# Fitting a nanobody to the strands of a DUF4926 protein

How do you grip a surface that is both greasy and acidic? The site on our target, a DUF4926 domain-containing protein from a Chloroflexia bacterium, is mostly β-strand, with aspartates and a glutamate scattered among hydrophobic side chains. A binder has to cover the hydrophobic parts without stranding those charges away from water.

Every structure and binding outcome here is computed, not measured. A script chooses the mutations, and each step builds on the best design so far.

The target: MHEYDIVEVTSDHPELAPGLTSGTRGVIVDLPANSSVAAVEFALSGDIDVFLLDVGQLRPVNASNRQGFDISQD

The starting nanobody: QVQLVESGGGLVQAGGSLRLSCAASGSDSTFSFMGWYRQAPGKERELVAAITKRGDQTYYADSVKGRFTISRDNAKNTVYLQMNSLKPEDTAVYYCAAKESGPFPFYWGQGTQVTVSS

Co-folded model of the target and the binder:
Amino acid sequence: MHEYDIVEVTSDHPELAPGLTSGTRGVIVDLPANSSVAAVEFALSGDIDVFLLDVGQLRPVNASNRQGFDISQD
Amino acid sequence: QVQLVESGGGLVQAGGSLRLSCAASGSDSTFSFMGWYRQAPGKERELVAAITKRGDQTYYADSVKGRFTISRDNAKNTVYLQMNSLKPEDTAVYYCAAKESGPFPFYWGQGTQVTVSS
Repeated sequence: MHEYDIVEVTSDHPELAPGLTSGTRGVIVDLPANSSVAAVEFALSGDIDVFLLDVGQLRPVNASNRQGFDISQD
Repeated sequence: QVQLVESGGGLVQAGGSLRLSCAASGSDSTFSFMGWYRQAPGKERELVAAITKRGDQTYYADSVKGRFTISRDNAKNTVYLQMNSLKPEDTAVYYCAAKESGPFPFYWGQGTQVTVSS
């Protein structure tokens, strides 16, 4: 996981924002080496804001895996 | 162009206090993220404290919890770091950083030196 990666949250965070639900995508804008916290920017219902999230609550969105968005096996 | 200017650094004895200020200019909007970072010689830059616009989040590194307090004054577009019970290990250059919402870079100040003598 690197700065400017596209990530998605793996759980709901209603206390941060109502629209910040599992699967919501954002961009890492800072990933400090000294902590497990990332600064992630989300666009939520017309608002664009940065939130601090534990990296364990984030999952990278891989373009190759999205290219493999072929549901013929499903 | 957004500019961040730190002030309030200096030399202080262990156990003392300092208050850092970071004034932002060149933006009419409230920043979605503001934070203080520090870097000591031979070490990587580390996040010390951060404050976000939404969600009322504050963050502190474990090494400063209970001693440092981040706050912001949106009317002045300014972020503060109150540093109490300072230790020699806190000696570093302290950098202010901020992010505007949207397709804007992370902005960095020039840094202010904090030196804590034993």

Numbering runs sequentially along each chain, without an antibody scheme. Mutations are always in the binder.

## Step 1: Y59→R + F106→P

Y59, in CDR2, rests on target V37, while F106, in CDR3, lies against target V29 and D30. In our computational screen, the pair is predicted to weaken binding, so we keep the starting design.

R59 reaches target V37 and L52 but finds no salt bridge, and P106 makes no lasting contact. Losing that CDR3 contact may be the cost, though either mutation could be responsible.

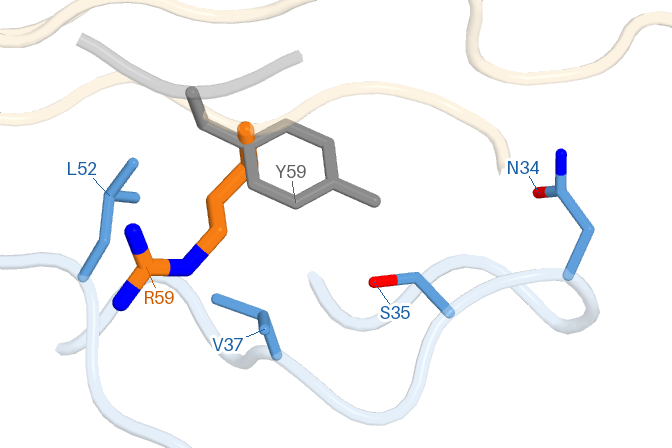
Y59→R beside target N34, S35, V37 and L52, with the old side chain gray, the new one orange and the target blue. Each close-up shows one of several predicted models, with close polar atoms joined by dashes; the description keeps to bonds found in a majority of the models.

## Step 2: F33→Y + Y59→Q

F33, in CDR1, covers target A39, V50 and L52, and Y59 meets target V37. This pair seems favorable to predicted binding and becomes the best design so far.

Y33 keeps the hydrophobic contacts and adds a hydrogen bond to target D30. Q59 stays on target V37 and hydrogen-bonds to target S35. Both add a polar bond while preserving packing, which plausibly outweighs a lost salt bridge between binder R54 and target D49.

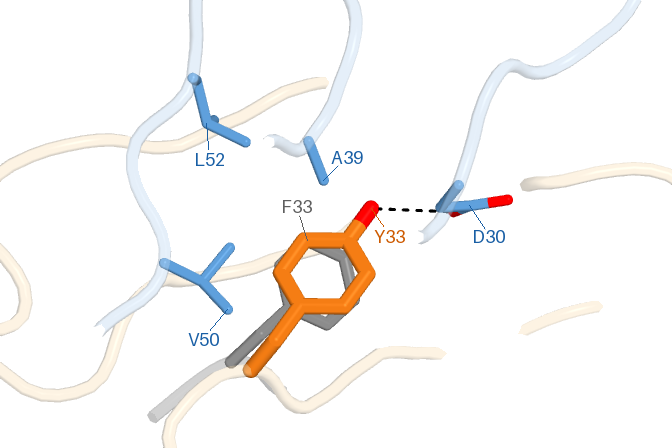
F33→Y with target D30, A39, V50 and L52.

## Step 3: Y33→K + S101→G + F106→P

Y33 bridges target D30 and the hydrophobic patch, CDR3's S101 hydrogen-bonds to the backbone of target I48, and F106 touches target V29 and D30. The predicted verdict is strongly unfavorable, and we discard the trio.

The model cannot place this variant reliably. Removing two aromatic rings while changing CDR3's flexibility may simply take away too much.

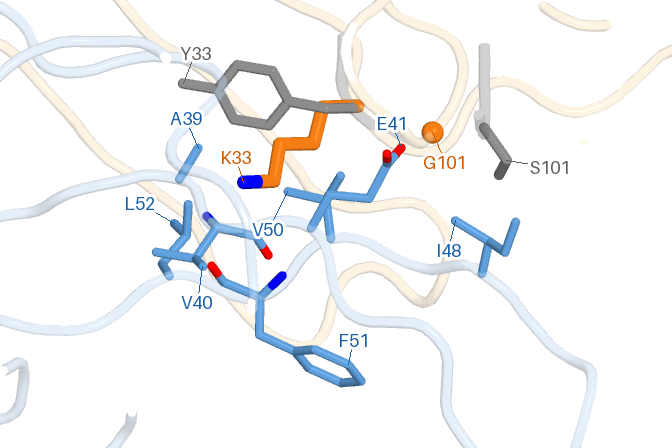
Y33→K and S101→G laid onto the earlier pose, near target A39, E41, I48 and V50.

## Step 4: K53→Y + E100→K + S101→L

K53, in CDR2, grazes target D47 and D49, E100 in CDR3 grazes target E41, and S101 bonds to target I48. With these mutations, the modelled complex is weaker, so none is kept.

Y53 has no persistent partner, and K100 remains marginal despite its complementary charge. L101 touches target I48 and D49, possibly putting too much greasy bulk beside an acid.

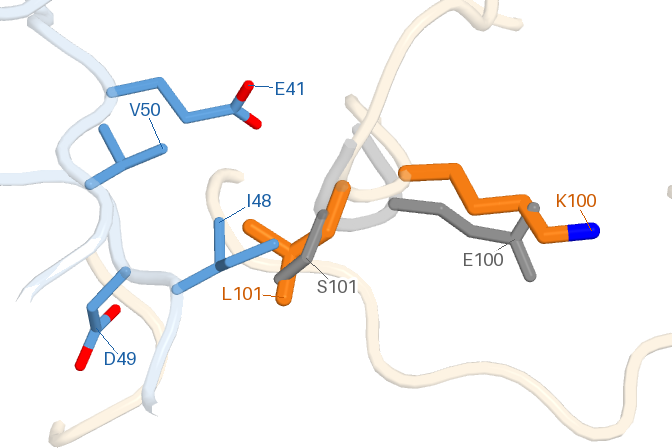
S101→L and E100→K with target E41, I48, D49 and V50.

## Step 5: Q59→F + K99→R + E100→R

Q59 contacts target S35 and V37. In CDR3, K99 leans on target V29 and forms a salt bridge with target E41, which E100 only brushes. The variant's predicted affinity is about the same, and the best design so far stands.

F59 trades its hydrogen bond for packing against target P32, S35 and V37. R99 does what lysine did, R100 stays peripheral, and binder G102 loses its backbone bond to target E41. Gains and losses may cancel.

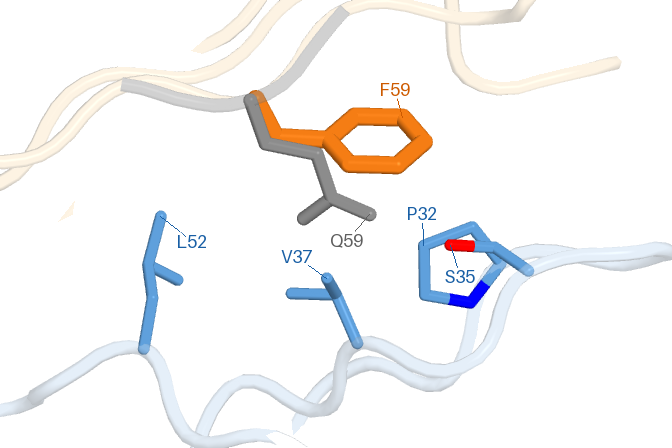
Q59→F with target P32, S35, V37 and L52.

## Step 6: Y33→I + K53→T

Y33 spans target D30, A39, V50 and L52, whereas K53 only skims target D47 and D49. The screen predicts weaker binding, and we drop the pair.

I33 reaches only target V50, and T53 holds on to nothing. Isoleucine is hydrophobic but lacks tyrosine's reach and hydroxyl, a likely reason for the decline even though binder R54 regains its salt bridge to target D49.

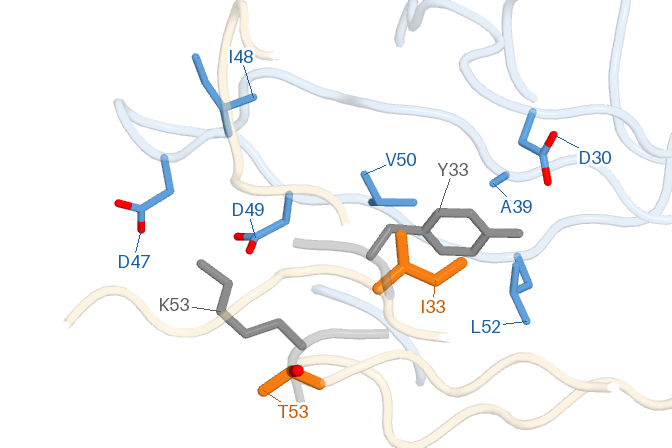
Y33→I and K53→T with target D30, A39, D47, D49, V50 and L52.

## Step 7: Y33→W + G102→D

Y33 hydrogen-bonds to target D30, and G102 uses its backbone to bond with target E41. Together, these mutations seem very unfavorable to predicted binding and are left behind.

No trustworthy complex emerges. Tryptophan may be too broad for tyrosine's place, or aspartate may repel target E41; this step cannot separate the two.

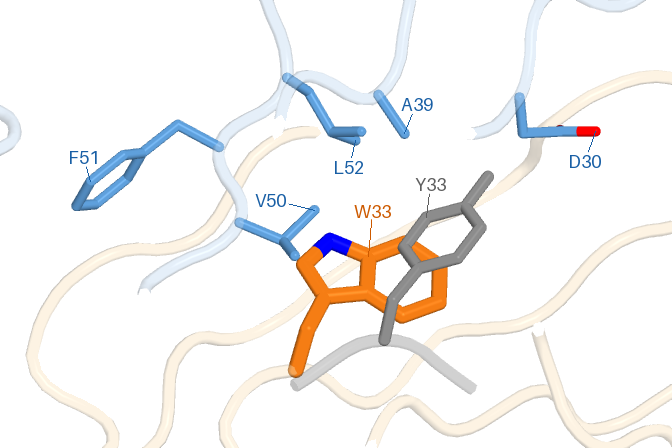
Y33→W with target D30, A39, V50, F51 and L52.

## Step 8: T52→R

The binder's T52, in CDR2, nestles against target L52. The prediction for arginine is unfavorable, so threonine stays.

R52 gains a salt bridge to target D49, a hydrogen bond to the backbone of target V50 and contact with target F51, but leaves target L52. Those contacts alone don't explain the loss. Perhaps partly burying a long, charged side chain costs more than its bonds repay.

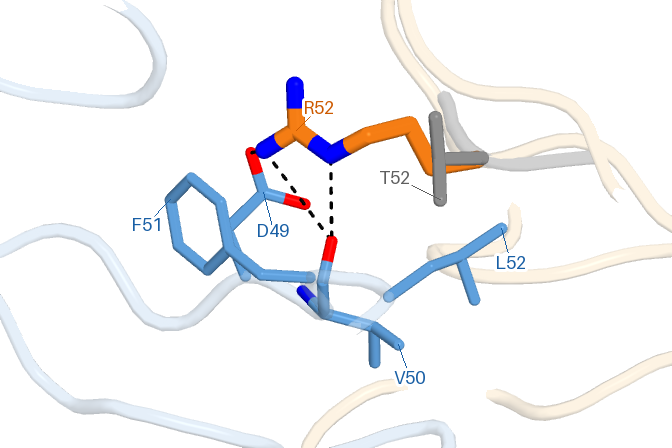
T52→R with target D49, V50, F51 and L52.

## Step 9: S32→A + Y33→E + E100→L

S32, in CDR1, touches target V50, Y33 covers the patch beside target D30, and E100 sits at the fringe of target E41. Once all three change, the complex is predicted to be much weaker, and we keep none of them.

The binding geometry is too uncertain to read. E33 is a natural suspect, since it would put a negative charge near target D30 and over hydrophobic residues.

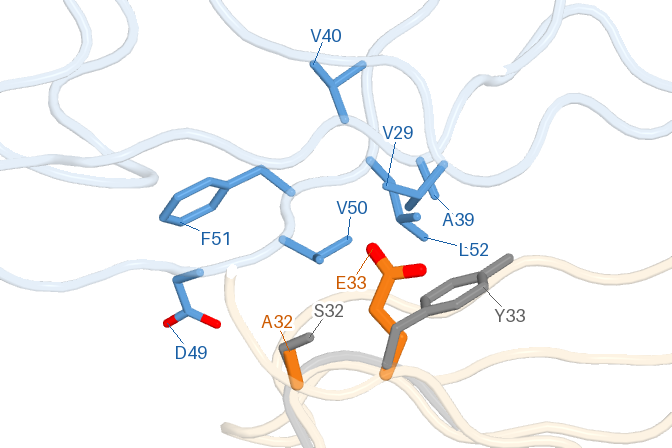
Y33→E and S32→A laid onto the earlier pose, near target V29, A39, V50 and L52.

## Step 10: Y33→K + Q57→R

Y33 lies across target A39, V50 and L52. Q57, in CDR2, touches target L16 and L52 and hydrogen-bonds to the latter's backbone. Predicted affinity falls far below that of the best design so far, which remains in place.

The model finds no convincing arrangement. Positive charge might seem right for an acidic target, but both positions face largely hydrophobic surroundings.

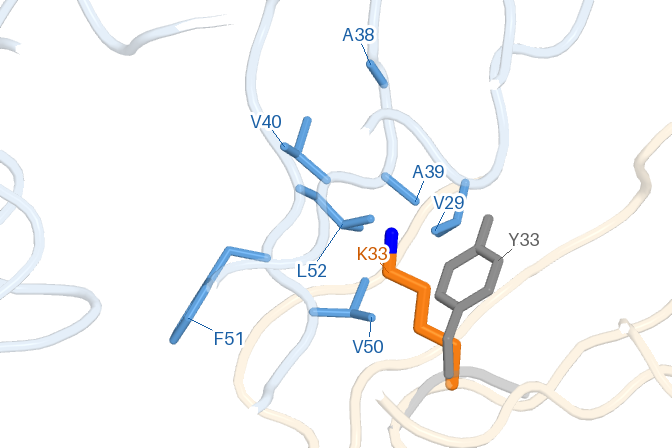
Y33→K laid onto the earlier pose, near target V29, A39, V50 and L52.

## Step 11: G55→I + S101→A

G55, in CDR2, has no regular contact, while S101 touches target I48 and bonds to its backbone. Our screen predicts stronger binding, and both mutations carry forward.

I55 settles against target L16 and F51, and binder R54 recovers its salt bridge to target D49. A101 still touches target I48 without the hydrogen bond, and binder Q59 loses its bond to target S35. The new hydrophobic cover is a plausible source of the gain, though neither mutation is tested alone.

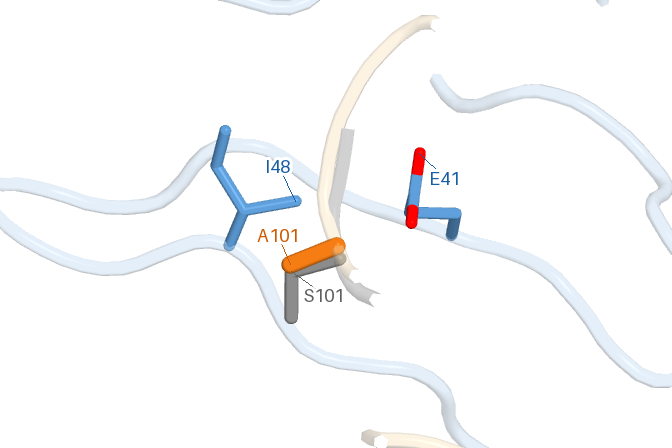
S101→A with target E41 and I48.

## Step 12: Y33→I + Q57→W

Y33 contacts target D30, A39 and V50, and Q57 now lies against target F51 and L52, still bonded to the L52 backbone. The combination appears highly unfavorable to predicted binding and is set aside.

There is no dependable structure to inspect. Isoleucine covered less of the target in step 6, and tryptophan may compound that by crowding the strand.

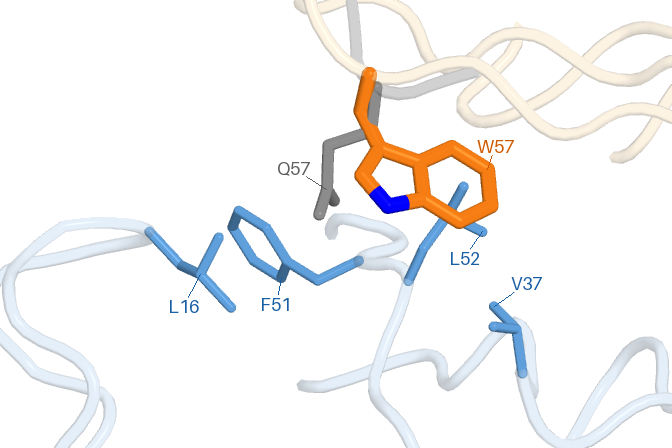
Q57→W laid onto the earlier pose, near target L16, V37, F51 and L52.

## Step 13: Q57→Y + G102→F

Q57 hydrogen-bonds to the backbone of target L52, and G102's backbone bonds to target E41. For this pair, the computed result is strongly unfavorable, so both original residues stay.

The model cannot settle on a complex, even with binder Y33 intact. Bulky rings may disrupt the close approach these hydrogen bonds need, at either position or both.

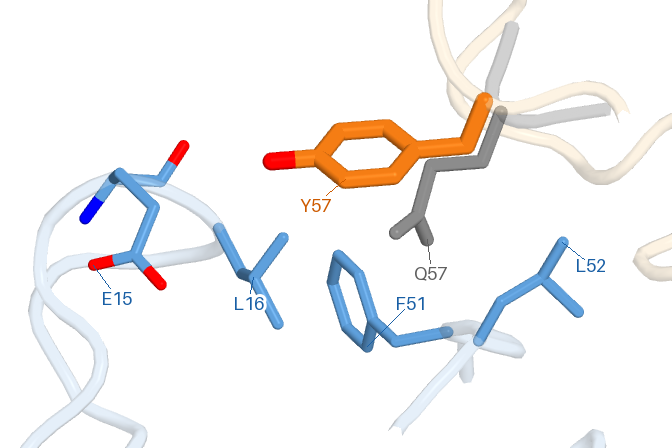
Q57→Y laid onto the earlier pose, near target E15, L16, F51 and L52.

## Step 14: K99→H

K99 forms a salt bridge with target E41. With histidine in its place, the modelled complex is about as tight as before, and lysine stays for now.

H99 hydrogen-bonds to target E41 and rests on target V29. A hydrogen bond plus some packing can apparently stand in for the salt bridge.

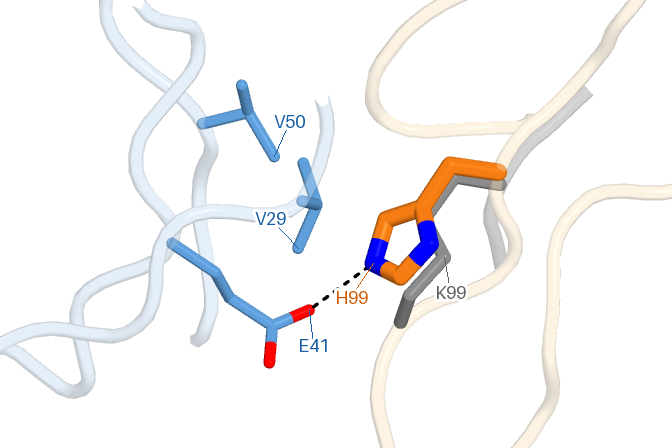
K99→H with target V29, E41 and V50.

## Step 15: F106→L

By now, F106 makes only glancing contact with target Y4, V29 and D30. The leucine variant's predicted affinity is higher, making it the best design so far.

L106 sits against target D30, and binder Q59 regains its hydrogen bond to target S35 while leaving target L52. Leucine may fit more comfortably than a rigid ring while keeping a contact that proline lost in step 1.

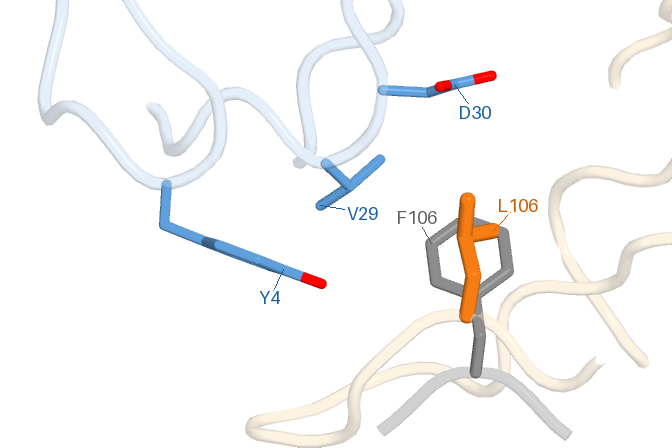
F106→L with target Y4, V29 and D30.

## Step 16: Y33→R + R54→K

Y33 bonds to target D30 and covers A39, V50 and L52. R54, in CDR2, lies along target D49 and F51, forming a salt bridge with the aspartate. The screen predicts much weaker binding, and we reject the pair.

R33 forms a salt bridge with target D30 but gives up target L52. K54 keeps its neighbors without the bridge, and binder L106 leaves target D30. An ion pair seems a poor substitute for the aromatic ring, though K54 could contribute too.

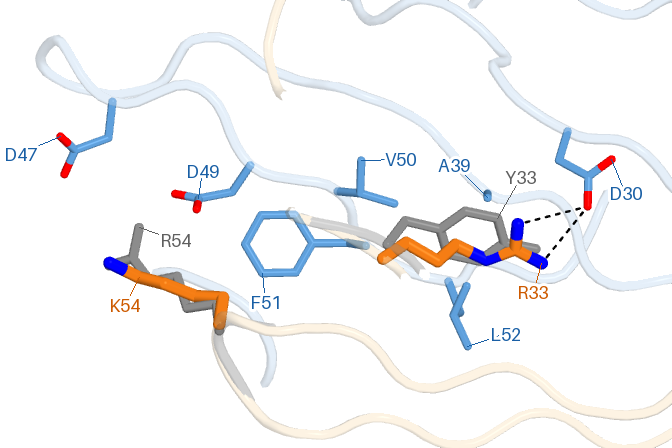
Y33→R and R54→K with target D30, A39, D49, V50, F51 and L52.

## Step 17: A101→H

A101 tucks against target I48. Histidine here seems unfavorable to predicted binding, so alanine remains.

H101 only brushes target E41 and I48. Along with the leucine variant in step 4, this suggests that a small side chain sits best here.

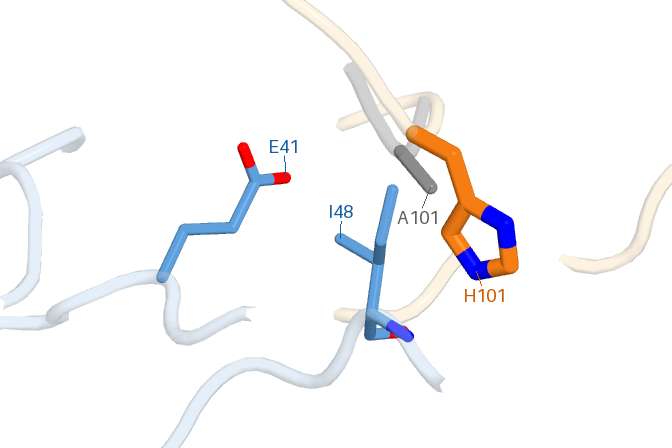
A101→H with target E41 and I48.

## Step 18: R54→K + K99→H + P103→R

R54 contacts target D49 and F51, K99 contacts target V29 and E41, and both form salt bridges. P103, in CDR3, has no consistent partner. The predicted verdict is favorable, and all three mutations are kept.

K54 and H99 retain their neighbors, with H99 hydrogen-bonding to target E41, but both salt bridges go. R103 makes no lasting contact itself, yet binder F104 now lies against target Y4, V27 and V29. Removing proline may let the loop bring that ring into place, although no variant isolates this.

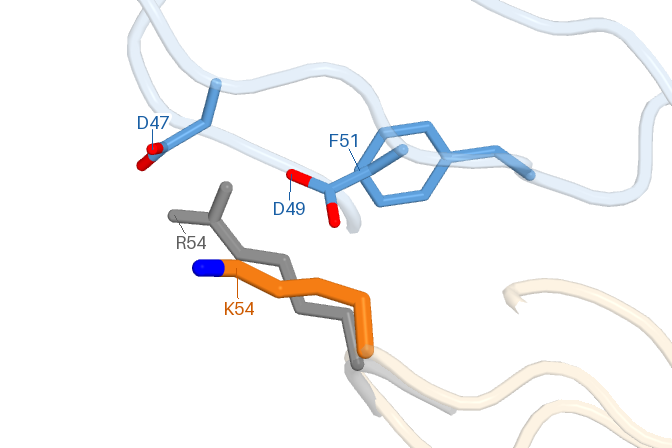
R54→K with target D47, D49 and F51.

## What this target wants

The best design overall comes from step 18, with a confidently modelled interface and far better predicted binding than the start. It carries F33→Y + R54→K + G55→I + Y59→Q + K99→H + S101→A + P103→R + F106→L.

Its sequence: QVQLVESGGGLVQAGGSLRLSCAASGSDSTFSYMGWYRQAPGKERELVAAITKKIDQTQYADSVKGRFTISRDNAKNTVYLQMNSLKPEDTAVYYCAAHEAGRFPLYWGQGTQVTVSS

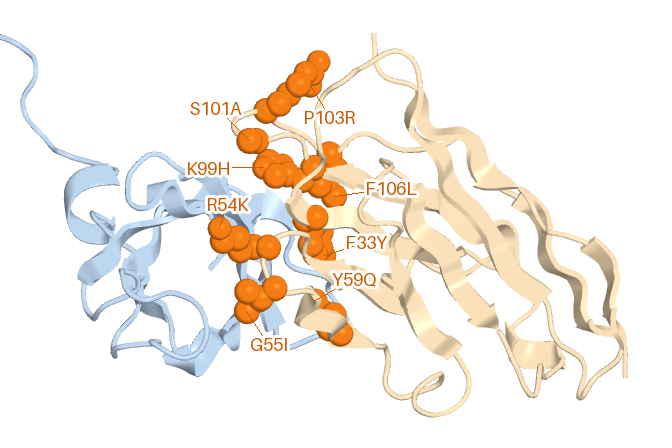
The final complex, with the target pale blue, the binder pale orange and side chains that differ from the start as orange spheres.

The predictions favor hydrophobic coverage supported by well-placed hydrogen bonds. Binder Y33 does both, covering target A39, V50 and L52 while bonding to target D30. Every design that replaces this tyrosine fares worse, although always with other mutations present. The framework helps too: binder Y37 also bonds to target D30, and binder L47 meets target P32 and N34.

In CDR2, the favored pattern is a compact T52 against target V50 and L52, a hydrophobic I55 over target L16 and F51, and Q57 bonded to the target backbone. Position 59 looks more tolerant, with glutamine serving well beside target S35 and V37.

In CDR3, the predictions favor a hydrogen-bond donor at 99 for target E41, a small residue at 101 and glycine at 102. They also favor F104 reaching target Y4, V27 and V29, with leucine at 106.

They argue against bulk at 57, 101 and 102, and against charge at 33 or arginine at 52. Acidic as this target is, added salt bridges do not reliably improve predicted binding, and the best design's modelled interface has none.